# Reading an antibody interface on a bacterial protease-family protein

The starting design is an antibody Fv that sits across several strands and loops of its target, a retroviral-like aspartic protease family protein from a Verrucomicrobiota bacterium. Every structure here is model-generated, and every binding effect is predicted from those structures rather than measured.

Target: MGTFNVGCLIKNAVDREKAVRIPKLMVDTGSEATWIPKRMLVQAAIKPEKRQAYQMANGQWLYRDVGYAVIRVGDLETIEEVVFAEPGDYSLLGAHTLEGLNLVVDSRSKRLIPGPVRQAQIAPRRMGDPGFVMPAREVQGKPGPAPVVAFPRRRKATKRNGNGSRH

Starting design: VH: EVQLQQSGPELVKPGASVKMSCKASGYTFTSHSMHWNKQSHGKSLEWIGYIYTNIGEAGYNHKFKGKATLTVDKSSSTAYMDVRTLTSEDSAVYYCGRRTEKGMDYWGQGTTLTVSS VL: DVLMTQTPLSLPVSLGDQASISCRSSQTLEHPIVGLFLEWYLQKPGQSPKLLIYKASNRFSGVPDRFSGSGSGTDFTLKISRVEAEDLGVYYCFQYMGGTYTFGGGTKLEIK

Predicted complex (target, then binder):
Amino acid sequence: MGTFNVGCLIKNAVDREKAVRIPKLMVDTGSEATWIPKRMLVQAAIKPEKRQAYQMANGQWLYRDVGYAVIRVGDLETIEEVVFAEPGDYSLLGAHTLEGLNLVVDSRSKRLIPGPVRQAQIAPRRMGDPGFVMPAREVQGKPGPAPVVAFPRRRKATKRNGNGSRH
Amino acid sequence: EVQLQQSGPELVKPGASVKMSCKASGYTFTSHSMHWNKQSHGKSLEWIGYIYTNIGEAGYNHKFKGKATLTVDKSSSTAYMDVRTLTSEDSAVYYCGRRTEKGMDYWGQGTTLTVSS
Amino acid sequence: DVLMTQTPLSLPVSLGDQASISCRSSQTLEHPIVGLFLEWYLQKPGQSPKLLIYKASNRFSGVPDRFSGSGSGTDFTLKISRVEAEDLGVYYCFQYMGGTYTFGGGTKLEIK
Repeated sequence: MGTFNVGCLIKNAVDREKAVRIPKLMVDTGSEATWIPKRMLVQAAIKPEKRQAYQMANGQWLYRDVGYAVIRVGDLETIEEVVFAEPGDYSLLGAHTLEGLNLVVDSRSKRLIPGPVRQAQIAPRRMGDPGFVMPAREVQGKPGPAPVVAFPRRRKATKRNGNGSRH
Repeated sequence: EVQLQQSGPELVKPGASVKMSCKASGYTFTSHSMHWNKQSHGKSLEWIGYIYTNIGEAGYNHKFKGKATLTVDKSSSTAYMDVRTLTSEDSAVYYCGRRTEKGMDYWGQGTTLTVSS
Repeated sequence: DVLMTQTPLSLPVSLGDQASISCRSSQTLEHPIVGLFLEWYLQKPGQSPKLLIYKASNRFSGVPDRFSGSGSGTDFTLKISRVEAEDLGVYYCFQYMGGTYTFGGGTKLEIK
């Protein structure tokens, strides 16, 4: 699958007046989470709410702050959990955000297109009845946070250096 | 005091376009987005969209995408809305509203648009 | 789109009565960390709308304490403890959770 970039607008979910344009996010259906440069989240006054662990392909653990933002792509927006990306991390538009926007990747044209039309249910039938049709996709695929594994990209040694560099 | 002064009433023929204005004073124009709302006679309010006055980026209710266009002129502290391809269903009062984290706290007086043959 | 249903459409009252206005959304307007994305506006006859309540329950500056907002999830209520003549007009709820923001259909508060 080819990679490509899209632009987005990031807004503070509480104070929608604080917004920052992100000119390029790499679309990455292999990452569940969306990764935004920390400086841009700070510019939008988005606060970290928690810290999560991510395991890289080489087995190393990364720990990153996570907060909430409005992400707008084209005319579509959703409130999403975003990772505060540090220098050396990629800036990624992840699968959970694509789901929240109902967008899918068209790999041939390298763009995002509307996902399947969500079907209105006329009258719900119970699962298992003859003729049951599954409702349009439910967002709750996952019960809880699996604190893993975003991959990876380049690794940079942004190190804590040795000495002299402790605060 | 924050004030939003909107342009005067418009009477136009179907198929034409109109550009209405909302001039802001009493605050830093580029520190807040401007929202636009429609109210047909005797009907509820409808949200049209917003514009971030500092960067000129607009967002639209999909119902009005292609129908309305929002722009700003920072030097005159004025927001504009163009409404194109007018029909009688576009006859309404149109309001601009300044938005803060607490909501649309100041509204213009409204611009009445009448589309009549 | 998030549908907003207000009830009742018309609410006749006598001055001094309590009034209660309901707003129901087709999707939650509540985020467990970020908060509530609902506002209330009053449009008095011949006037532009005015902000009354933000984040479901906070009175905007200058709004009398006889107004109170409550609710969570998809169900929200505006109450007026003792209706006064200046309270008459049309009340709108407004949501900004999703990408297209939506007013409710309005509730006209009027004298019996």

Numbering runs sequentially along each chain, without an antibody numbering scheme. The heavy chain makes many polar contacts, reaching target Lys11, Glu17, Arg21, Arg72 and Asp75. The light chain rests against target Ala13, Tyr68 and Ile79 and hydrogen-bonds to target Arg16. Each step is compared with the baseline, the best design so far.

## Aromatic contacts and the edges of CDR-H2 and CDR-L3

Q: Assume heavy-chain Tyr50Phe and light-chain Phe37Tyr are introduced together. Is binding predicted to drop?

A: Yes, sharply. Heavy-chain Tyr50 hydrogen-bonds to target Lys11 and Arg72, which phenylalanine cannot do without a hydroxyl. Light-chain Phe37 lies against target Ile79, where an added hydroxyl may fit poorly. The variant has no reliable pose, and either change could be responsible.

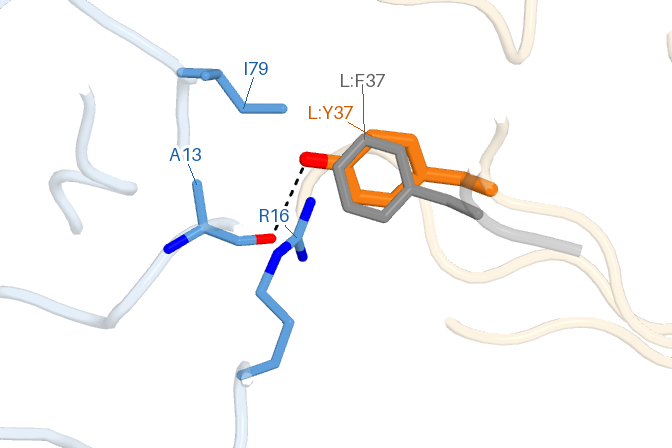
Light-chain Phe37Tyr near target Ala13, Arg16 and Ile79, with the old side chain gray, the new one orange and target residues blue. The close-ups each come from a single predicted structure, whose polar contacts are dashed; only those that persist from model to model count as bonds in the text.

Q: What does heavy-chain Glu57Trp do to predicted binding?

A: It impairs it severely. The glutamate touches target Leu9 and forms a salt bridge with target Arg21. Tryptophan trades that charge for bulk, which plausibly explains why no convincing complex emerges.

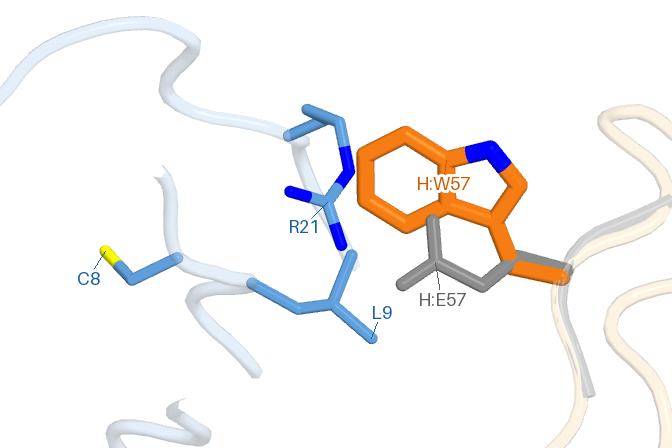
Heavy-chain Glu57Trp laid onto the earlier pose, near target Leu9 and Arg21.

Q: Would you expect heavy-chain Gly59Asp to loosen the hold on the target?

A: Yes, the predicted hold is far looser. The glycine only grazes target Arg72. An acid might seem a natural partner, but the variant finds no dependable pose, perhaps because space here is tight.

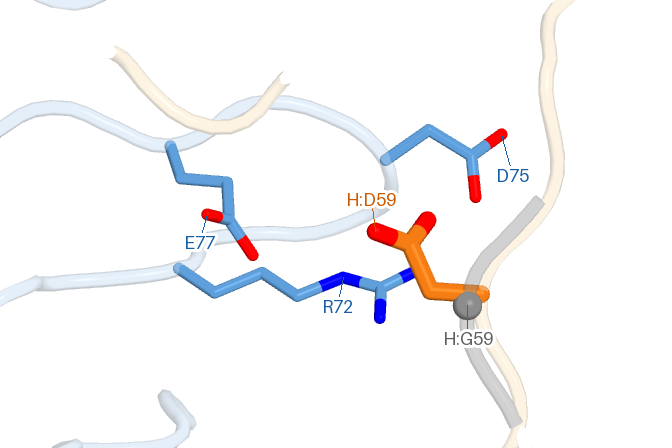
Heavy-chain Gly59Asp laid onto the earlier pose, near target Arg72, Asp75 and Glu77.

Q: What would you expect from light-chain Gly99Asn?

A: Expect much weaker binding. This CDR-L3 glycine scarcely reaches target Glu77, and with asparagine the binder cannot be placed reliably. So faint a contact does not explain the loss.

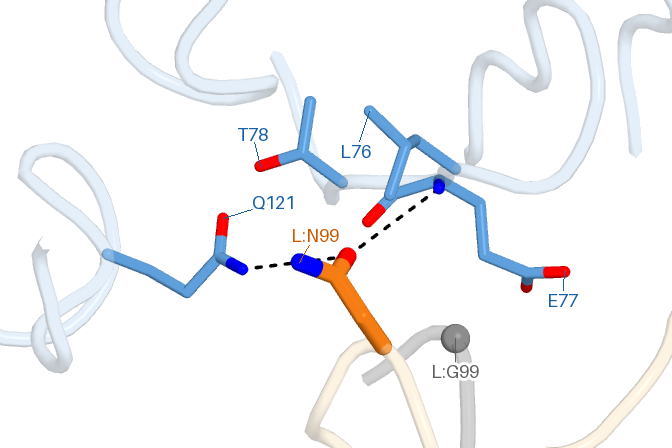
Light-chain Gly99Asn near target Leu76, Glu77 and Thr78.

Q: Does combining heavy-chain Ile55Ser and Ala58Phe enhance binding?

A: No, predicted binding falls steeply. Heavy-chain Ile55 brushes target Leu9, while the backbone of heavy-chain Ala58 hydrogen-bonds to target Arg72. One side chain shrinks, the other grows, and the pose becomes uncertain. Their effects cannot be separated.

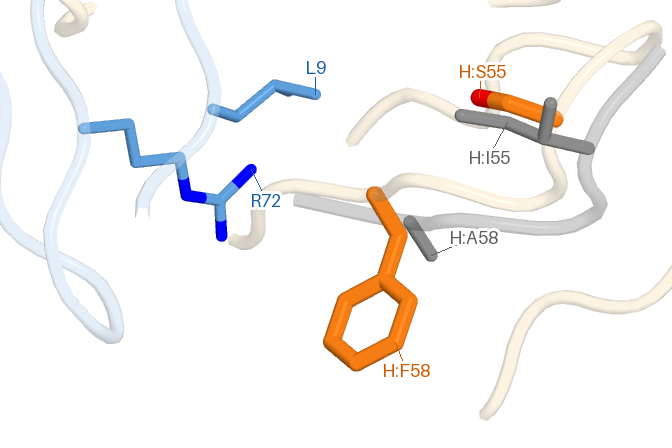
Heavy-chain Ile55Ser and Ala58Phe laid onto the earlier pose, near target Leu9 and Arg72.

## CDR-H1 and target Glu17

Q: How would heavy-chain Ser33Arg change engagement with the target?

A: It greatly weakens modelled engagement. The serine hydrogen-bonds to target Glu17 through both backbone and side chain. Arginine offers a complementary charge but yields no trustworthy pose, and is probably too long for such close contact.

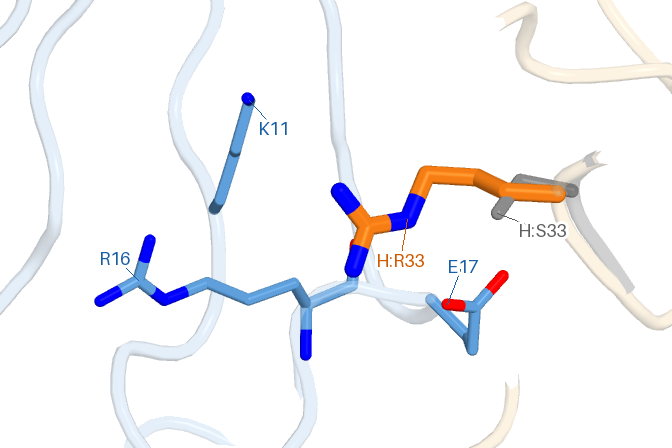
Heavy-chain Ser33Arg laid onto the earlier pose, near target Lys11, Arg16 and Glu17.

Q: Assume heavy-chain Ser33Asn is introduced instead. Is binding predicted to drop?

A: Yes, heavily, again without a settled pose. Asparagine can donate hydrogen bonds, so the fit to target Glu17 seems to depend on serine's size and geometry as well as its polarity.

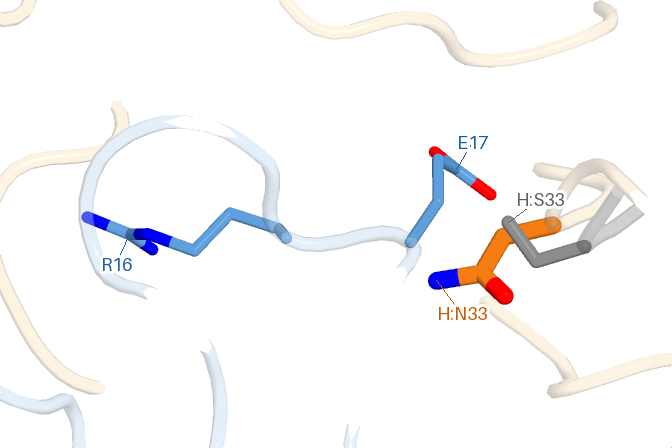
Heavy-chain Ser33Asn near target Arg16 and Glu17.

## The strands carrying target Arg72 and Glu77

Q: What does heavy-chain Ala58Pro do to predicted binding?

A: It enhances it, and the variant becomes the baseline. Proline keeps the backbone hydrogen bond to target Arg72, and the pose shifts. Light-chain His31 now meets target Ile79 and light-chain Phe37 meets target Arg16, while light-chain Ile33 leaves target Glu49. Proline restricts backbone motion, so it may help by shaping CDR-H2.

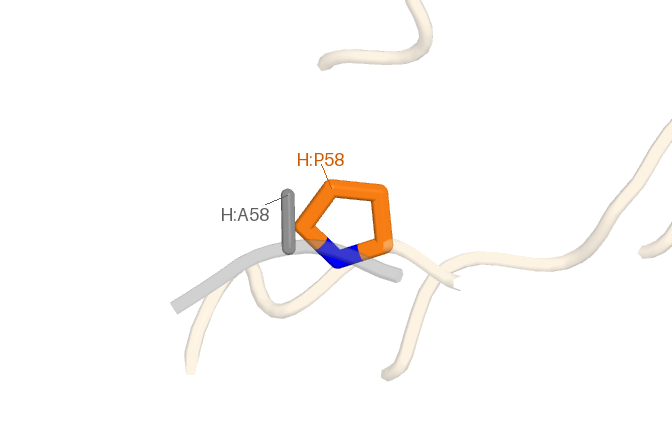
Heavy-chain Ala58Pro, with no target residue close enough to be drawn.

Q: Would you expect light-chain Gly98Ser to loosen the hold?

A: No, it is predicted to tighten it, and the change is kept. The glycine hardly touches target Arg16 and Glu77, whereas serine nestles against the latter. The pose shifts again, and the backbone of light-chain Met97 gains a hydrogen bond to target Arg16. Light-chain Tyr101 gains one to target Glu77 as heavy-chain Tyr50 loses its own. A small side chain seems to seat CDR-L3 better.

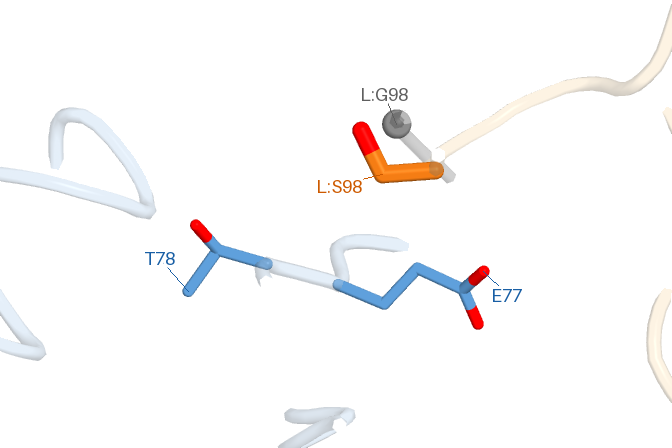
Light-chain Gly98Ser near target Glu77 and Thr78.

Q: What would you expect from heavy-chain Gly59Asp on this baseline?

A: Expect far weaker binding once more. This time the aspartate is placed, forming salt bridges with target Lys11 and Arg72, but it also approaches the like charge of target Glu77. The light-chain Gly99 backbone gains a hydrogen bond to that glutamate. However, heavy-chain Tyr50 loses its bond to target Arg72, and light-chain Tyr101 its bond to target Lys11. Repulsion and a disrupted network apparently outweigh the new bridges.

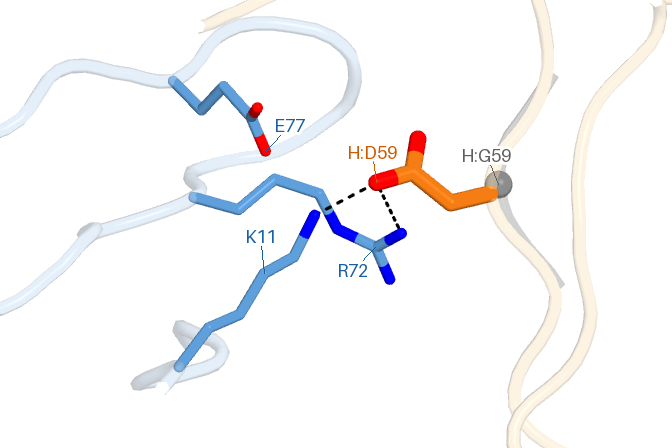
Heavy-chain Gly59Asp near target Lys11, Arg72 and Glu77.

## The CDR-L1 patch and the CDR-H2 salt bridges

Q: Does light-chain Val34Phe enhance binding?

A: No, it reduces predicted binding. The ring touches the same residues as the valine: target Ala13, Val14 and Tyr68. A few contacts appear elsewhere, including light-chain Ile33 with target Glu49, but light-chain Ser98 comes away from target Glu77. The rigid ring may nudge the light chain, though these contacts do not clearly explain the decline.

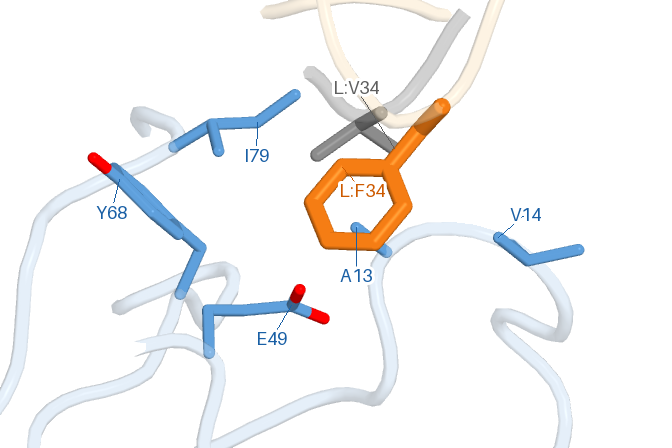
Light-chain Val34Phe near target Ala13, Val14, Glu49 and Tyr68.

Q: How would heavy-chain Glu57Pro change engagement?

A: It weakens predicted engagement drastically, leaving no credible pose. On this baseline the glutamate bridges both target Arg21 and Arg72. Proline, like tryptophan, removes the charge, and it may also distort the loop.

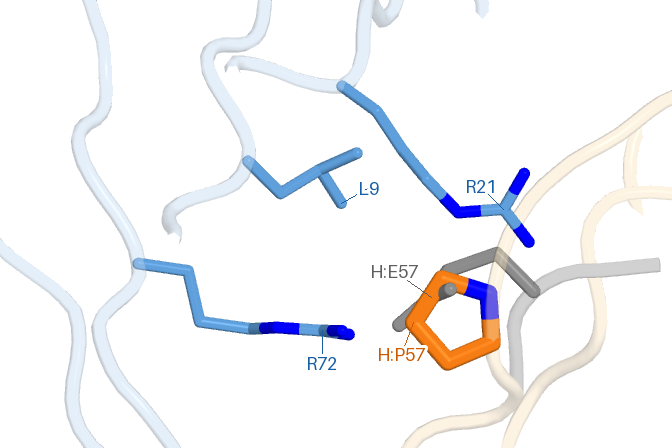
Heavy-chain Glu57Pro laid onto the earlier pose, near target Leu9, Arg21 and Arg72.

Q: Assume heavy-chain Glu57Asp and light-chain Val34Met arrive together. Is binding predicted to drop?

A: No, it is predicted to rise, and both changes join the baseline. The shorter acid keeps both salt bridges while giving up contact with target Leu9. Flexible methionine keeps valine's partners and reaches target Glu49, as light-chain Ile33 now does again. Heavy-chain Ile55 lets go of target Arg21, and heavy-chain Pro58 loses its bond to target Arg72. Neither change is tested alone, so the credit belongs to the pair.

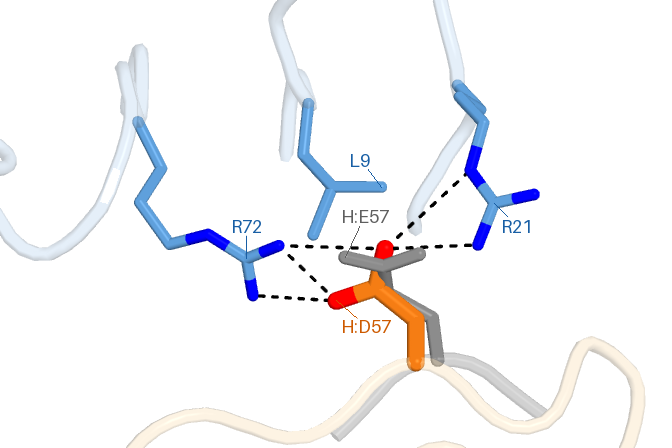
Heavy-chain Glu57Asp near target Leu9, Arg21 and Arg72.

## Around target Arg16, Glu17 and Glu77

Q: What does heavy-chain Ser33Ala do to predicted binding?

A: It impairs it. The backbone hydrogen bond to target Glu17 survives, but the side-chain bond disappears. Alanine appears to fit where larger residues do not, yet it lacks the useful hydroxyl.

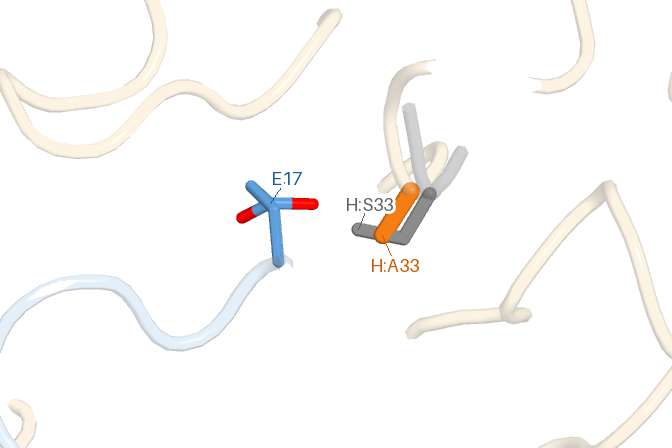
Heavy-chain Ser33Ala near target Glu17.

Q: Would you expect heavy-chain Tyr52Arg to loosen the hold?

A: Yes, the modelled hold is much looser. The tyrosine lies against target Leu9, Lys11, Glu17 and Ala19 and hydrogen-bonds to the backbone of target Arg16. Arginine gives no reliable pose, perhaps because it replaces a broad ring with positive charge near basic residues.

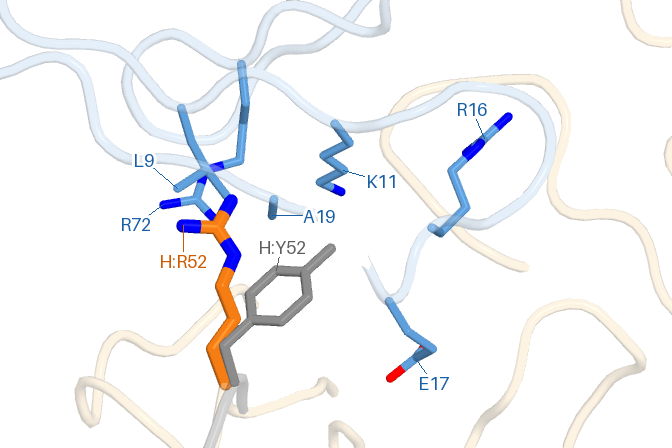
Heavy-chain Tyr52Arg laid onto the earlier pose, near target Leu9, Lys11, Arg16, Glu17 and Ala19.

Q: What would you expect from light-chain Gly99Asn on this baseline?

A: Expect roughly unchanged binding, so the glycine stays. Asparagine touches target Asp75 and Glu77 and hydrogen-bonds to the former's backbone. The backbone of heavy-chain Tyr60 also bonds to target Asp75. These additions bring no clear gain, but the contrast with the earlier attempt suggests that tolerance depends on the surrounding design.

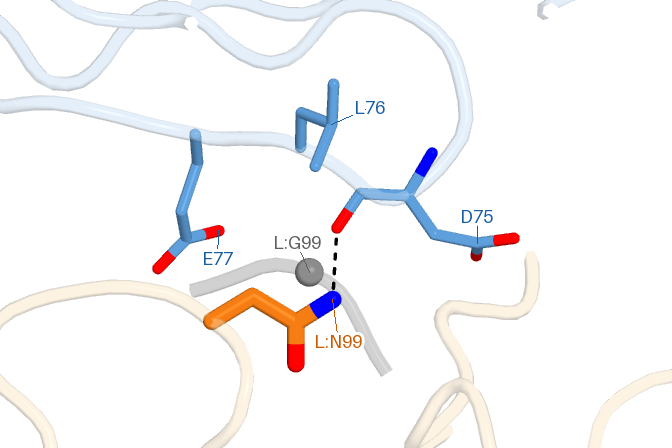
Light-chain Gly99Asn near target Asp75, Leu76 and Glu77.

Q: Does light-chain Tyr101Met enhance binding?

A: No, predicted binding falls. The tyrosine hydrogen-bonds to target Lys11, Arg16 and Glu77, whereas methionine makes no lasting target contact. Heavy-chain Asp57 also sits less snugly against target Arg21. Losing the hydroxyl's network is the likely cost.

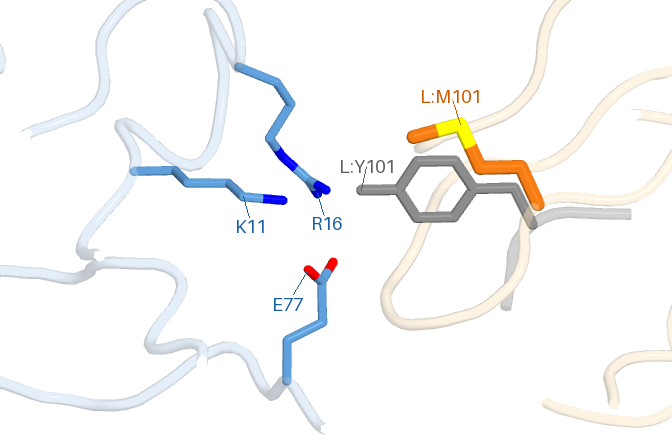
Light-chain Tyr101Met near target Lys11, Arg16 and Glu77.

## What this target wants from a binder

The best design carries heavy-chain Glu57Asp and Ala58Pro with light-chain Val34Met and Gly98Ser. Its modelled interface is confident, and its predicted binding is far better than the start's.

Final design: VH: EVQLQQSGPELVKPGASVKMSCKASGYTFTSHSMHWNKQSHGKSLEWIGYIYTNIGDPGYNHKFKGKATLTVDKSSSTAYMDVRTLTSEDSAVYYCGRRTEKGMDYWGQGTTLTVSS VL: DVLMTQTPLSLPVSLGDQASISCRSSQTLEHPIMGLFLEWYLQKPGQSPKLLIYKASNRFSGVPDRFSGSGSGTDFTLKISRVEAEDLGVYYCFQYMSGTYTFGGGTKLEIK

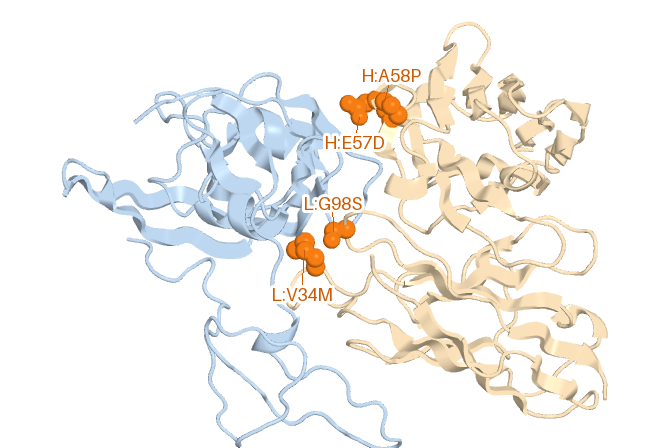
The final complex, with the target pale blue, the binder pale orange and the changed side chains as orange spheres.

On the heavy chain, the predictions favor a small hydroxyl at position 33 for target Glu17, tyrosine at 52 across the target's Leu9 to Ala19 surface, and an acid at 57 for target Arg21 and Arg72. They also prefer proline at 58 and glycine over aspartate at 59. Heavy-chain Tyr50 bonds to target Lys11 and Arg72, though its contribution is never isolated.

On the light chain, they favor serine at 98 against target Glu77 and tyrosine at 101 linking target Lys11, Arg16 and Glu77. Position 34 appears to suit a nonaromatic hydrophobic side chain against target Ala13, Val14 and Tyr68, with methionine supported only as part of a pair.

The predictions argue against enlarging heavy-chain Ser33, removing the charge at heavy-chain 57 or replacing hydrogen-bonding tyrosines. Above all, they discourage adding a charge just because an opposite one is nearby, since this surface mixes acids and bases closely.